Target, a urease-associated protein from Halomonas sp. HAL1 (possibly one domain of it): MLQLRPNCECCDKDLPPDAAAVICSFECTFCPECANGVLAGSCPNCGGHFSPRPVRPSHLLDKYPASSERIVKAP

Starting binder, a nanobody numbered sequentially along its chain: QVQLVESGGGLVRTGGSLRLSCAASGSLSSLYTTKWYRQAPGLQREWIATIFSRGIVNYASSVEGRFTGSRENEETVYLYLNNLEPEDTAVYYCEVYDHPYRRSYWGQGTQVTVSS

Here is the predicted structure of the unmutated complex.
Amino acid sequence: MLQLRPNCECCDKDLPPDAAAVICSFECTFCPECANGVLAGSCPNCGGHFSPRPVRPSHLLDKYPASSERIVKAP
Amino acid sequence: QVQLVESGGGLVRTGGSLRLSCAASGSLSSLYTTKWYRQAPGLQREWIATIFSRGIVNYASSVEGRFTGSRENEETVYLYLNNLEPEDTAVYYCEVYDHPYRRSYWGQGTQVTVSS
């Protein structure tokens, strides 16, 4: 299932699960501004195109939360 | 398990240069993103650059024009720090996100100290 990643990989801005965002086929995640601007519509990792990230309905986020994997916990 | 090791930090004078490296050991895919951060004592961690697997680099405005990121190969990226100033003093960290495996890794950091 989609992780719903917490931030734009290009500019690091926050992308909460209901924010406008785009993804490639590997779920590299970007804000629309970076996707249309510096990235010129192509994923900088795989070279593929972007699709709009679907919004997970809010009542399902309680059981199936978005990813918070921006910070690695200390051991 | 993948381990990241930053290296190349040290003590330099104002105006000096350093090359930091972020080297991975273990199994990374060819589709990973590297970010560089820095943290000075008492301050919040600051994002400074993102190096994508296809070689595109995006920089924070605070370092643009002075720092250059590049991908050496599938295991190693560099960050070239030029025209260093005392305000650049910090511990520099790399983070890798390996997209096919959906895993992130952090290095332990390398100290950069810029004297006047």
């Amino acid at each position: 299932m989609l992780q719903l990643r917490p931030n734009c990989e290009c500019c690091d801005k926050d992308l909460p699960p209901d924010a406008a965002a785009v993804i490639c086929s590997f779920e590299c995640t970007f804000c629309p501004e970076c996707a249309n601007g510096v990235l010129a519509g192509s994923c900088p990792n795989c070279g593929g195109h972007f699709s709009p990230r679907p919004v997970r309905p809010s009542h399902l986020l309680d059981k199936y939360p978005a990813s918070s994997e921006r910070i690695v916990k200390a051991p | 398990q993948v381990q990241l090791v930053e290296s190349g930090g040290g003590l330099v004078r104002t105006g000096g240069s350093l090359r930091l490296s972020c080297a991975a050991s273990g199994s990374l895919s060819s589709l990973y993103t590297t970010k560089w951060y820095r943290q000075a004592p008492g301050l919040q961690r600051e994002w400074i650059a993102t190096i994508f697997s296809r070689g595109i680099v995006n920089y924070a405005s605070s370092v643009e024009g002075r720092f250059t990121g590049s991908r050496e190969n599938e295991e190693t990226v560099y960050l070239y720090l030029n025209n260093l100033e005392p305000e650049d003093t910090a511990v520099y960290y790399c983070e890798v996100y390996d997209h096919p495996y959906r895993r992130s890794y952090w290095g332990q950091g390398t100290q950069v100290t810029v004297s006047s």

The site is mostly loops. The target's Pro44 to Gly47 stretch meets the binder's CDR1 and CDR2, its Phe26 and Phe30 offer hydrophobic surface, and its Arg5, Glu9 and Glu27 supply charges. All structures and effects on binding here are computed, and none has been measured. Each trial edits the parent, meaning the best design so far, and is compared with it.

## Trial 1

The edits are Asn58→Ser in CDR2 and Arg103→Lys in CDR3. Asn58 touches the target's Cys10 and hydrogen-bonds to its backbone, while Arg103 only grazes the target's Glu69.

The pair is predicted to be neutral, so the parent stays. Ser58 makes the same contacts as asparagine, and Lys103 makes no lasting ones. Both swaps are conservative, which probably explains the indifference.

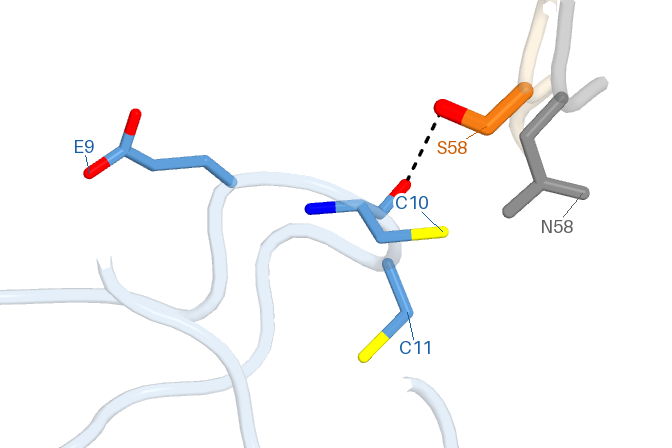
Asn58→Ser near the target's Cys10, with the old side chain gray, the new one orange and target residues blue. Throughout, dashed lines are the polar contacts of just the one model drawn; the description keeps to bonds found in a majority of the models.

## Trial 2

Leu31→Phe and Tyr32→Pro alter neighbors in CDR1. Leu31 rests against the target's Phe26 and Cys46, and Tyr32 brushes its Asn45.

This variant is expected to be a much weaker binder and is dropped. It has no reliably modelled placement, so its contacts are unknown. A ring may be too bulky at 31, or proline may distort the loop.

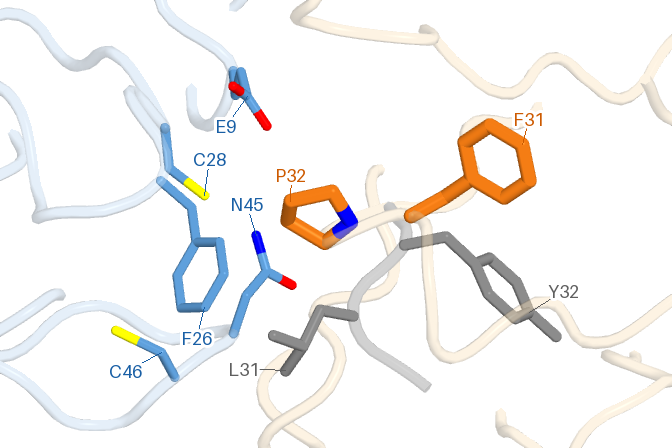
Leu31→Phe and Tyr32→Pro, overlaid on the parent's pose near the target's Phe26, Asn45 and Cys46.

## Trial 3

Tyr32→Arg replaces that light contact with Asn45, and Arg54→Asp reverses a charge in CDR2. Arg54 lies along the target's Pro44 to Gly47, with a backbone-to-backbone hydrogen bond to Pro44.

Together they are predicted to destabilize the complex severely, and neither is kept. No dependable structure emerges. Aspartate may be too short to cover the loop as arginine does, though Arg32 could also be responsible.

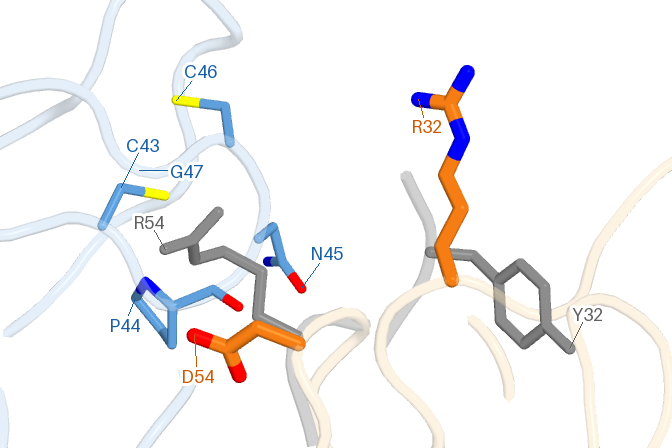
Tyr32→Arg and Arg54→Asp, overlaid on the parent's pose beside target residues Cys43 to Gly47.

## Trial 4

Next come Lys35→Asn in CDR1 and Arg54→Gly. Lys35 touches the target's Glu9 and forms a salt bridge with its Asp12, while Arg54 covers the Pro44 loop.

The prediction is strongly deleterious, leaving the parent in place. The binding geometry is unresolved, but asparagine cannot form the salt bridge, and glycine gives up side-chain packing while loosening the backbone. Either loss could matter.

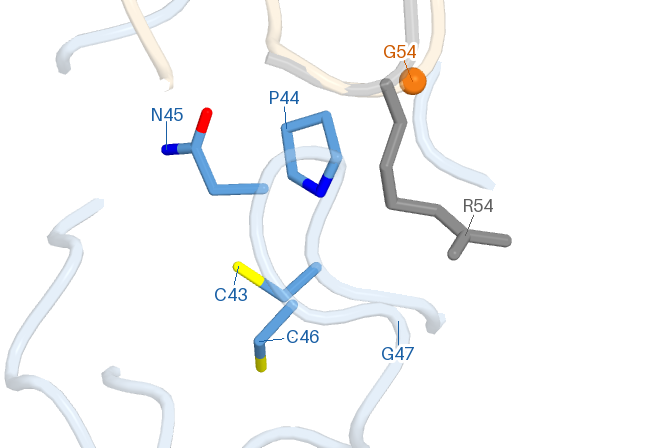
Arg54→Gly, overlaid on the parent's pose beside target residues Cys43 to Gly47.

## Trial 5

This trial combines Thr33→Ile in CDR1 with Arg102→Tyr in CDR3. Thr33 hydrogen-bonds to the target's Glu9 and Asn45. Arg102 touches the target's Gln3 and pairs with its Glu27, despite the like charge of Arg5 nearby.

Much weaker binding is expected, and the variant is discarded. Its position on the target is uncertain. Removing both a hydroxyl and a positive charge plausibly costs polar interactions that the replacements cannot repay.

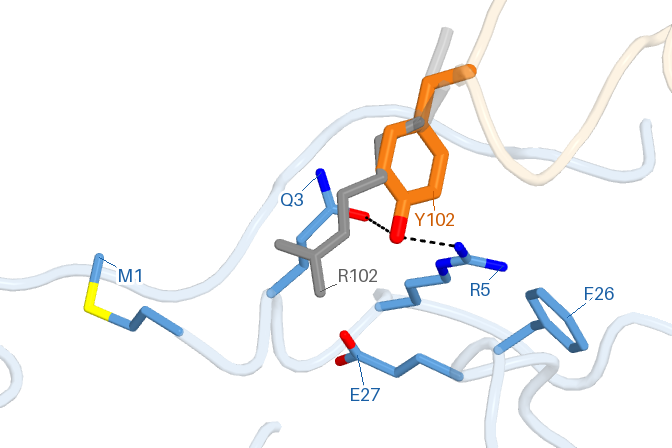
Arg102→Tyr near the target's Gln3, Arg5 and Glu27.

## Trial 6

Asn58→Asp changes the residue bonded to the target's Cys10 backbone. Tyr97→Asn shortens a CDR3 residue that lies against the target's Arg5 and hydrogen-bonds to it and to Gln3.

The edits are predicted to destabilize the complex and are not retained. Without a trustworthy structure, the reasons are tentative. Aspartate, unlike asparagine or serine, normally cannot donate a side-chain hydrogen bond, and Asn97 lacks tyrosine's reach.

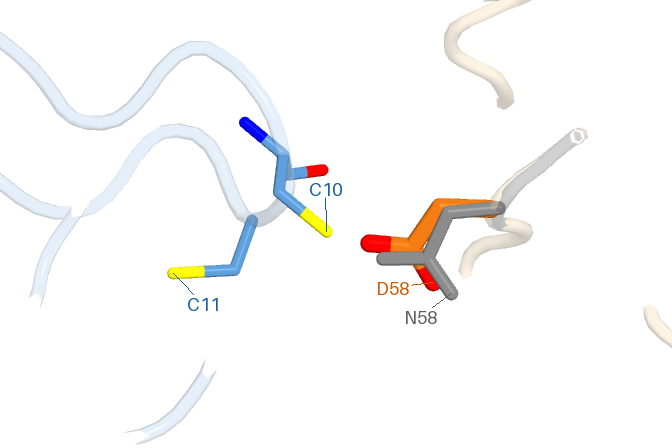
Asn58→Asp, overlaid on the parent's pose near the target's Cys10 and Cys11.

## Trial 7

Phe52→Leu accompanies another Arg54→Gly, both in CDR2. Phe52 sits among the target's Glu9, Cys10, Phe30 and Pro44, and Arg54 continues along the Pro44 loop.

The result is expected to be a far weaker binder, so the parent stands. The complex cannot be modelled with confidence. Both edits shrink side chains around Pro44, which may leave that patch poorly covered.

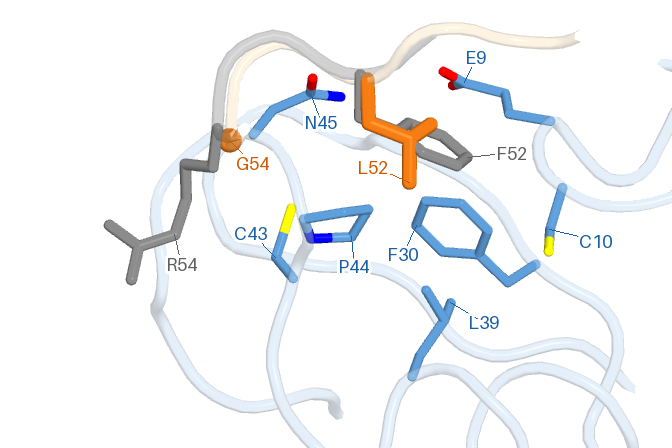
Phe52→Leu and Arg54→Gly, overlaid on the parent's pose near the target's Phe30 and Pro44.

## Trial 8

Lys35→Ser replaces the partner of the target's Asp12, and Phe52→Arg replaces the ring against its Phe30 and Pro44.

This combination is predicted to be highly deleterious and is set aside. Again no clear placement results. Serine probably falls short of the target, while arginine would bring a charge into largely nonpolar surroundings.

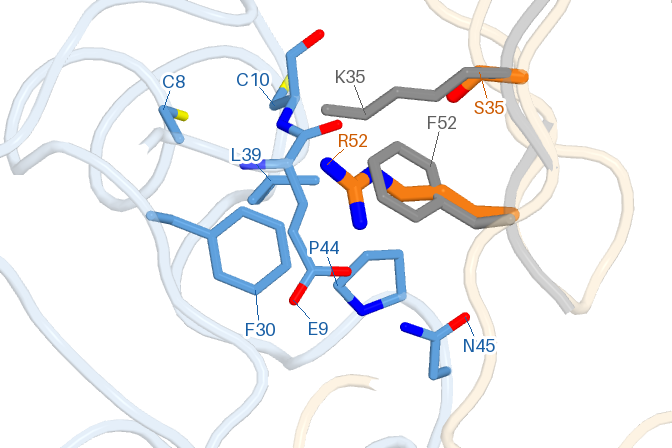
Lys35→Ser and Phe52→Arg, overlaid on the parent's pose near the target's Glu9, Phe30 and Pro44.

## Trial 9

The edits are Leu31→Ile and, in CDR2, Ser53→Ala. Leu31 contacts the target's Phe26 and Cys46, and Ser53 hydrogen-bonds to its Asn45 through both side chain and backbone.

The pair is predicted to stabilize the complex, and the variant becomes the parent. Ile31 keeps leucine's contacts and adds Asn45. Ala53 retains the backbone bond and the packing on Asn45, so the serine hydroxyl appears dispensable. A closer nonpolar fit may outweigh it, along with contacts lost elsewhere by the binder's Lys35, Trp47 and Trp106.

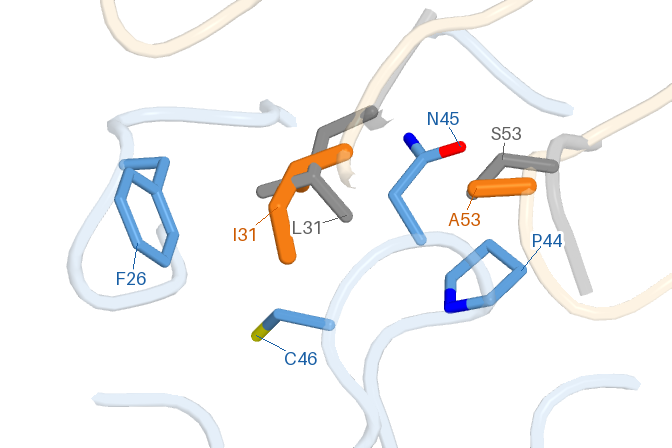
Leu31→Ile and Ser53→Ala near the target's Phe26, Asn45 and Cys46.

## Trial 10

Ile31→Arg is paired with Tyr97→His. Ile31 touches the target's Phe26, Asn45 and Cys46, while Tyr97, in this parent, leans on the target's Ile71.

Binding is expected to weaken sharply, and both edits are dropped. No reliable contacts can be read. Each puts a more polar side chain against hydrophobic surface, which is a plausible cost.

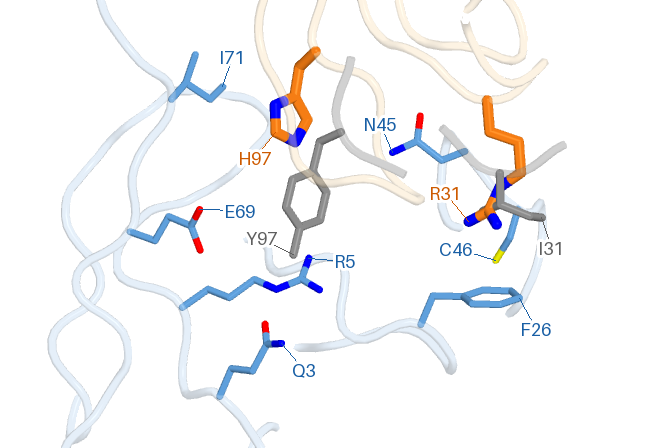
Ile31→Arg and Tyr97→His near the target's Phe26, Cys46 and Ile71.

## Trial 11

Asn58→Val comes with Ser104→Tyr in CDR3. Asn58 hydrogen-bonds to the target's Cys10 backbone, and Ser104 makes only glancing contact with its Glu69.

This design is expected to be a stronger binder and takes over as parent. Val58 trades the hydrogen bond for packing on Cys10. Tyr104 reaches the target's Ile71, lying against it and bonding to its backbone. That added reach is an attractive explanation, although valine may contribute too.

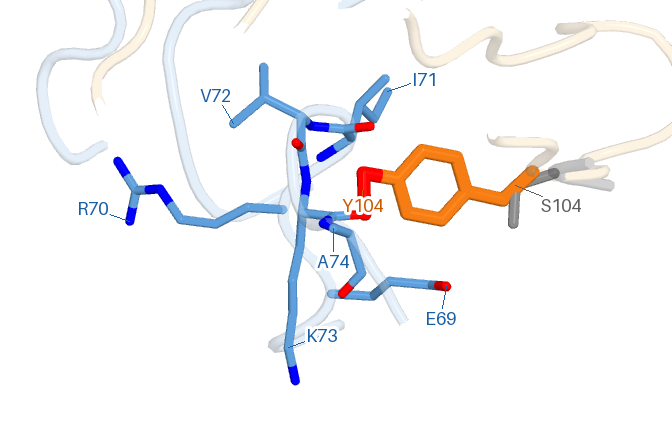
Ser104→Tyr beside target residues Glu69 to Ala74.

## Trial 12

Leu28→Ile in CDR1 and Ile56→Leu in CDR2 exchange isomers. Leu28 has no persistent contact with the target, and Ile56 skims its Val38, Leu39 and Pro44.

The predicted effect is neutral, and the parent is unchanged. Ile28 also stays clear of the target. Leu56 settles against Val38 and Pro44, but rearranging a side chain of the same size apparently gains little.

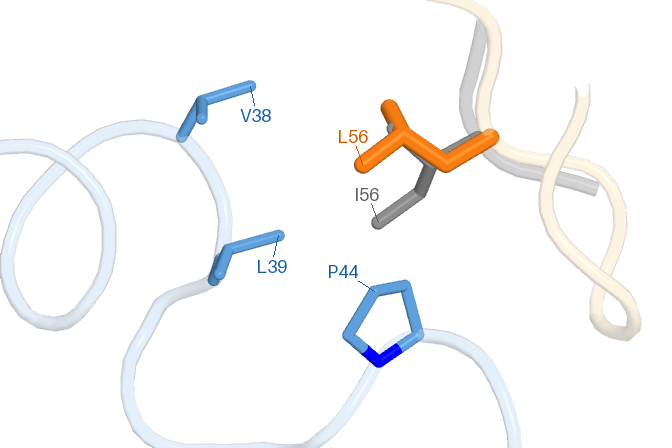
Ile56→Leu near the target's Val38, Leu39 and Pro44.

## Trial 13

Now Ile56→Phe is combined with Pro100→Leu in CDR3. Ile56 is still only loosely touching the target's Val38, Leu39 and Pro44, and Pro100 rests on its Phe26.

The edits are predicted to be beneficial, and both carry forward. Phe56 packs against Val38 and Leu39, while Leu100 stays on Phe26. Larger hydrophobic side chains may cover these patches better, even though Ile31 loses contact with the target's Asn45 and Phe52 with its Glu9.

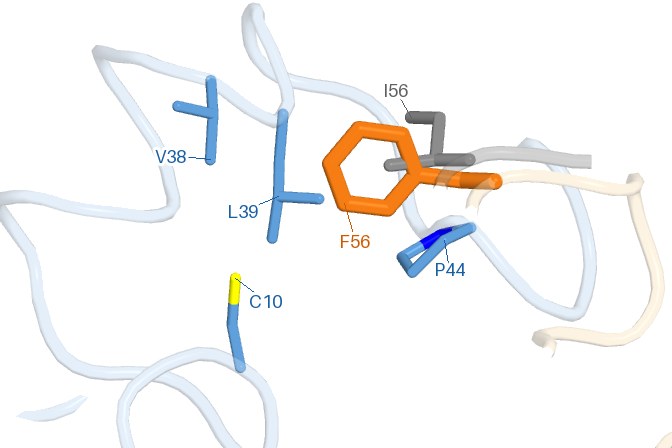
Ile56→Phe near the target's Val38, Leu39 and Pro44.

## Trial 14

Tyr97→Trp and Tyr104→Phe change two CDR3 rings that touch the target's Ile71. In this parent, Tyr104 also contacts the target's Glu69 and Lys73 and hydrogen-bonds to its Arg70 backbone.

The variant is predicted to destabilize the complex greatly and goes no further. Its placement is unreliable. Tryptophan may not fit at 97, and phenylalanine lacks a hydroxyl for hydrogen bonding, so staying aromatic at both positions seems insufficient.

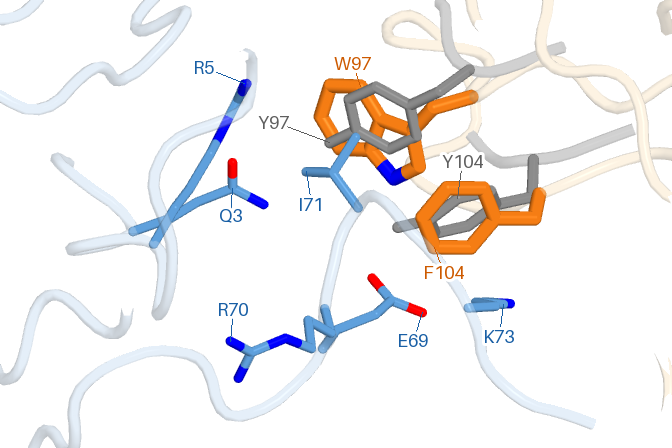
Tyr97→Trp and Tyr104→Phe, overlaid on the parent's pose near the target's Glu69, Arg70 and Ile71.

## Trial 15

Lys35→Thr is tried with Phe52→Leu. Lys35 now lies against the target's Ile71 and Val72 and bonds to the Ile71 backbone. Phe52 contacts the target's Phe30, Pro44 and Asn45.

A much weaker binder is expected, so neither edit survives. Thr35 hardly reaches Ile71, Leu52 loses Phe30, and Tyr104 loses its bond to Arg70. New contacts from the binder's Trp47 to the target's Ala74 and Pro75 apparently do not compensate. As in earlier trials, shortening 35 or replacing the ring at 52 looks costly.

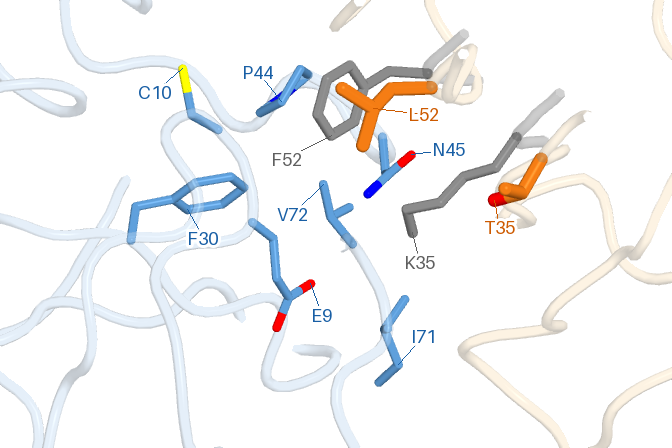
Lys35→Thr and Phe52→Leu near the target's Phe30, Pro44, Ile71 and Val72.

## Trial 16

The edits are Ile31→Trp and, in CDR3, Glu95→Met. Ile31 sits against the target's Phe26 and Cys46, while Glu95 just brushes its Lys73.

They are predicted to be strongly deleterious and are discarded. Trp31 keeps Phe26 but loses Cys46, and Met95 touches the target's Val72. Some packing is gained elsewhere, but the binder's Lys35 and His99 lose hydrogen bonds to Ile71 and Arg5, respectively. An oversized residue at 31 may shift the interface, consistent with the phenylalanine and arginine variants.

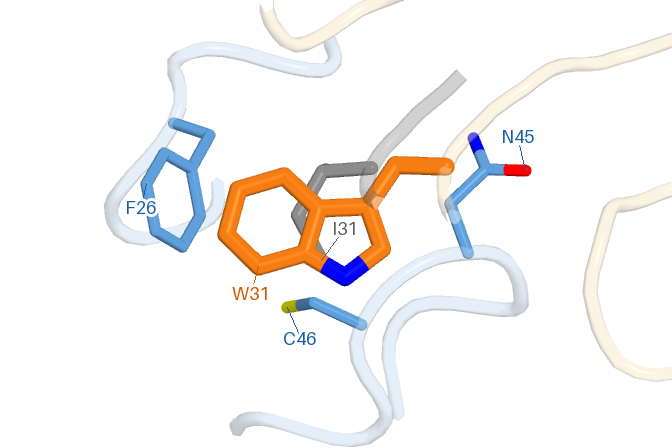
Ile31→Trp near the target's Phe26, Asn45 and Cys46.

## Trial 17

Ile31→Leu and Ala53→Ser restore two starting residues. Ile31 contacts the target's Phe26 and Cys46, and Ala53 touches its Asn45 and bonds to it through the backbone.

The reversal is predicted to destabilize the complex, so isoleucine and alanine stay, in agreement with trial 9. Leu31 touches the same residues, and Ser53 regains hydrogen bonds to Asn45 but packs less against it. The contacts do not clearly explain the loss, though more hydrogen bonds evidently need not mean stronger predicted binding.

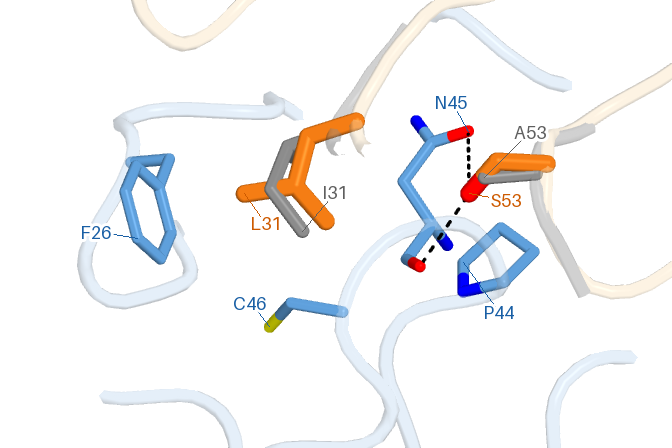
Ile31→Leu and Ala53→Ser near the target's Phe26, Asn45 and Cys46.

## Trial 18

Tyr97→Arg and Leu100→Pro both fall in CDR3. Tyr97 rests on the target's Ile71, and Leu100 on its Phe26.

This variant is expected to be a far weaker binder, and the parent is retained. Pro100 still touches Phe26. Arg97 leaves Ile71 and forms a salt bridge with the target's Glu9, but sits against the positively charged Arg5, while Tyr104 loses its bond to Arg70. Repulsion and lost packing probably outweigh the salt bridge, although proline may share the cost.

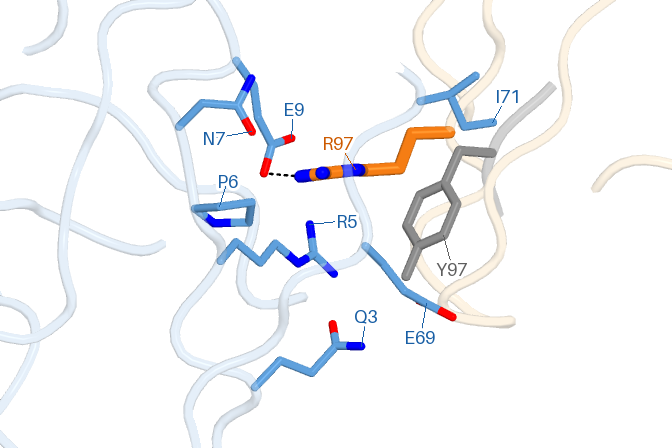
Tyr97→Arg near the target's Arg5, Glu9 and Ile71.

## Trial 19

Lys35→Phe is combined with Glu95→Trp. Lys35 touches the target's Ile71 and Val72 and bonds to the Ile71 backbone, while Glu95 grazes its Lys73.

The pair is predicted to stabilize the complex, and both edits are kept. Phe35 holds the packing without the hydrogen bond, and Arg102 loses a bond to the target's Met1 backbone. A ring may suit Ile71 and Val72 by providing the reach that asparagine, serine and threonine lack, without lysine's charge. Trp95 makes no steady target contact, so its contribution is unexplained.

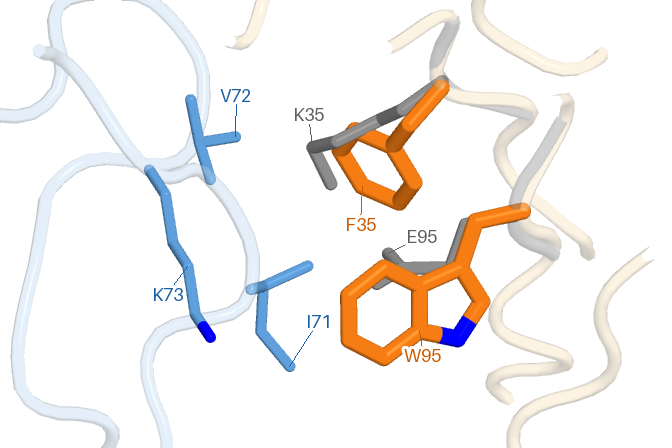
Lys35→Phe and Glu95→Trp near the target's Ile71, Val72 and Lys73.

## The final design

The best design comes from trial 19: QVQLVESGGGLVRTGGSLRLSCAASGSLSSIYTTFWYRQAPGLQREWIATIFARGFVVYASSVEGRFTGSRENEETVYLYLNNLEPEDTAVYYCWVYDHLYRRYYWGQGTQVTVSS

It carries Leu31→Ile, Lys35→Phe, Ser53→Ala, Ile56→Phe, Asn58→Val, Glu95→Trp, Pro100→Leu and Ser104→Tyr. Its interface is modelled with confidence, and it is expected to be a much stronger binder than the start.

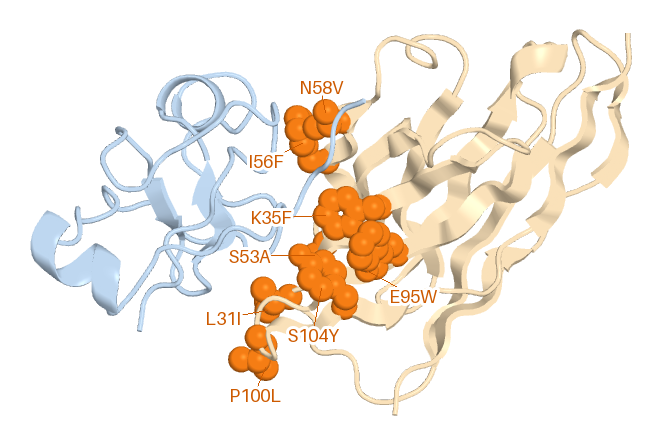
The final complex, with the target pale blue, the binder pale orange and side chains that differ from the start as orange spheres.

## What this target wants

Because the edits came in pairs, preferences at single positions remain inferences. The predictions favor a binder that surrounds the target's Pro44 to Gly47 loop with a medium aliphatic residue at 31, a hydrogen-bonding Thr33, an aromatic Phe52, a small Ala53 and a long Arg54. The binder's His99, never edited, adds hydrogen bonds to the target's Arg5 and Asn45, and its Arg102 pairs with Glu27.

They also favor hydrophobic cover nearby: Phe56 on the target's Val38 and Leu39, Leu100 on its Phe26, and Phe35, Tyr97 and Tyr104 along its Glu69 to Val72 stretch.

The predictions argue against bulky or charged residues at 31, short ones at 35 or 54, and replacing Phe52 or Tyr97. Overall they favor well-fitted nonpolar packing, even at the price of some side-chain hydrogen bonds, provided the backbone bonds to the target's Pro44 and Asn45 remain.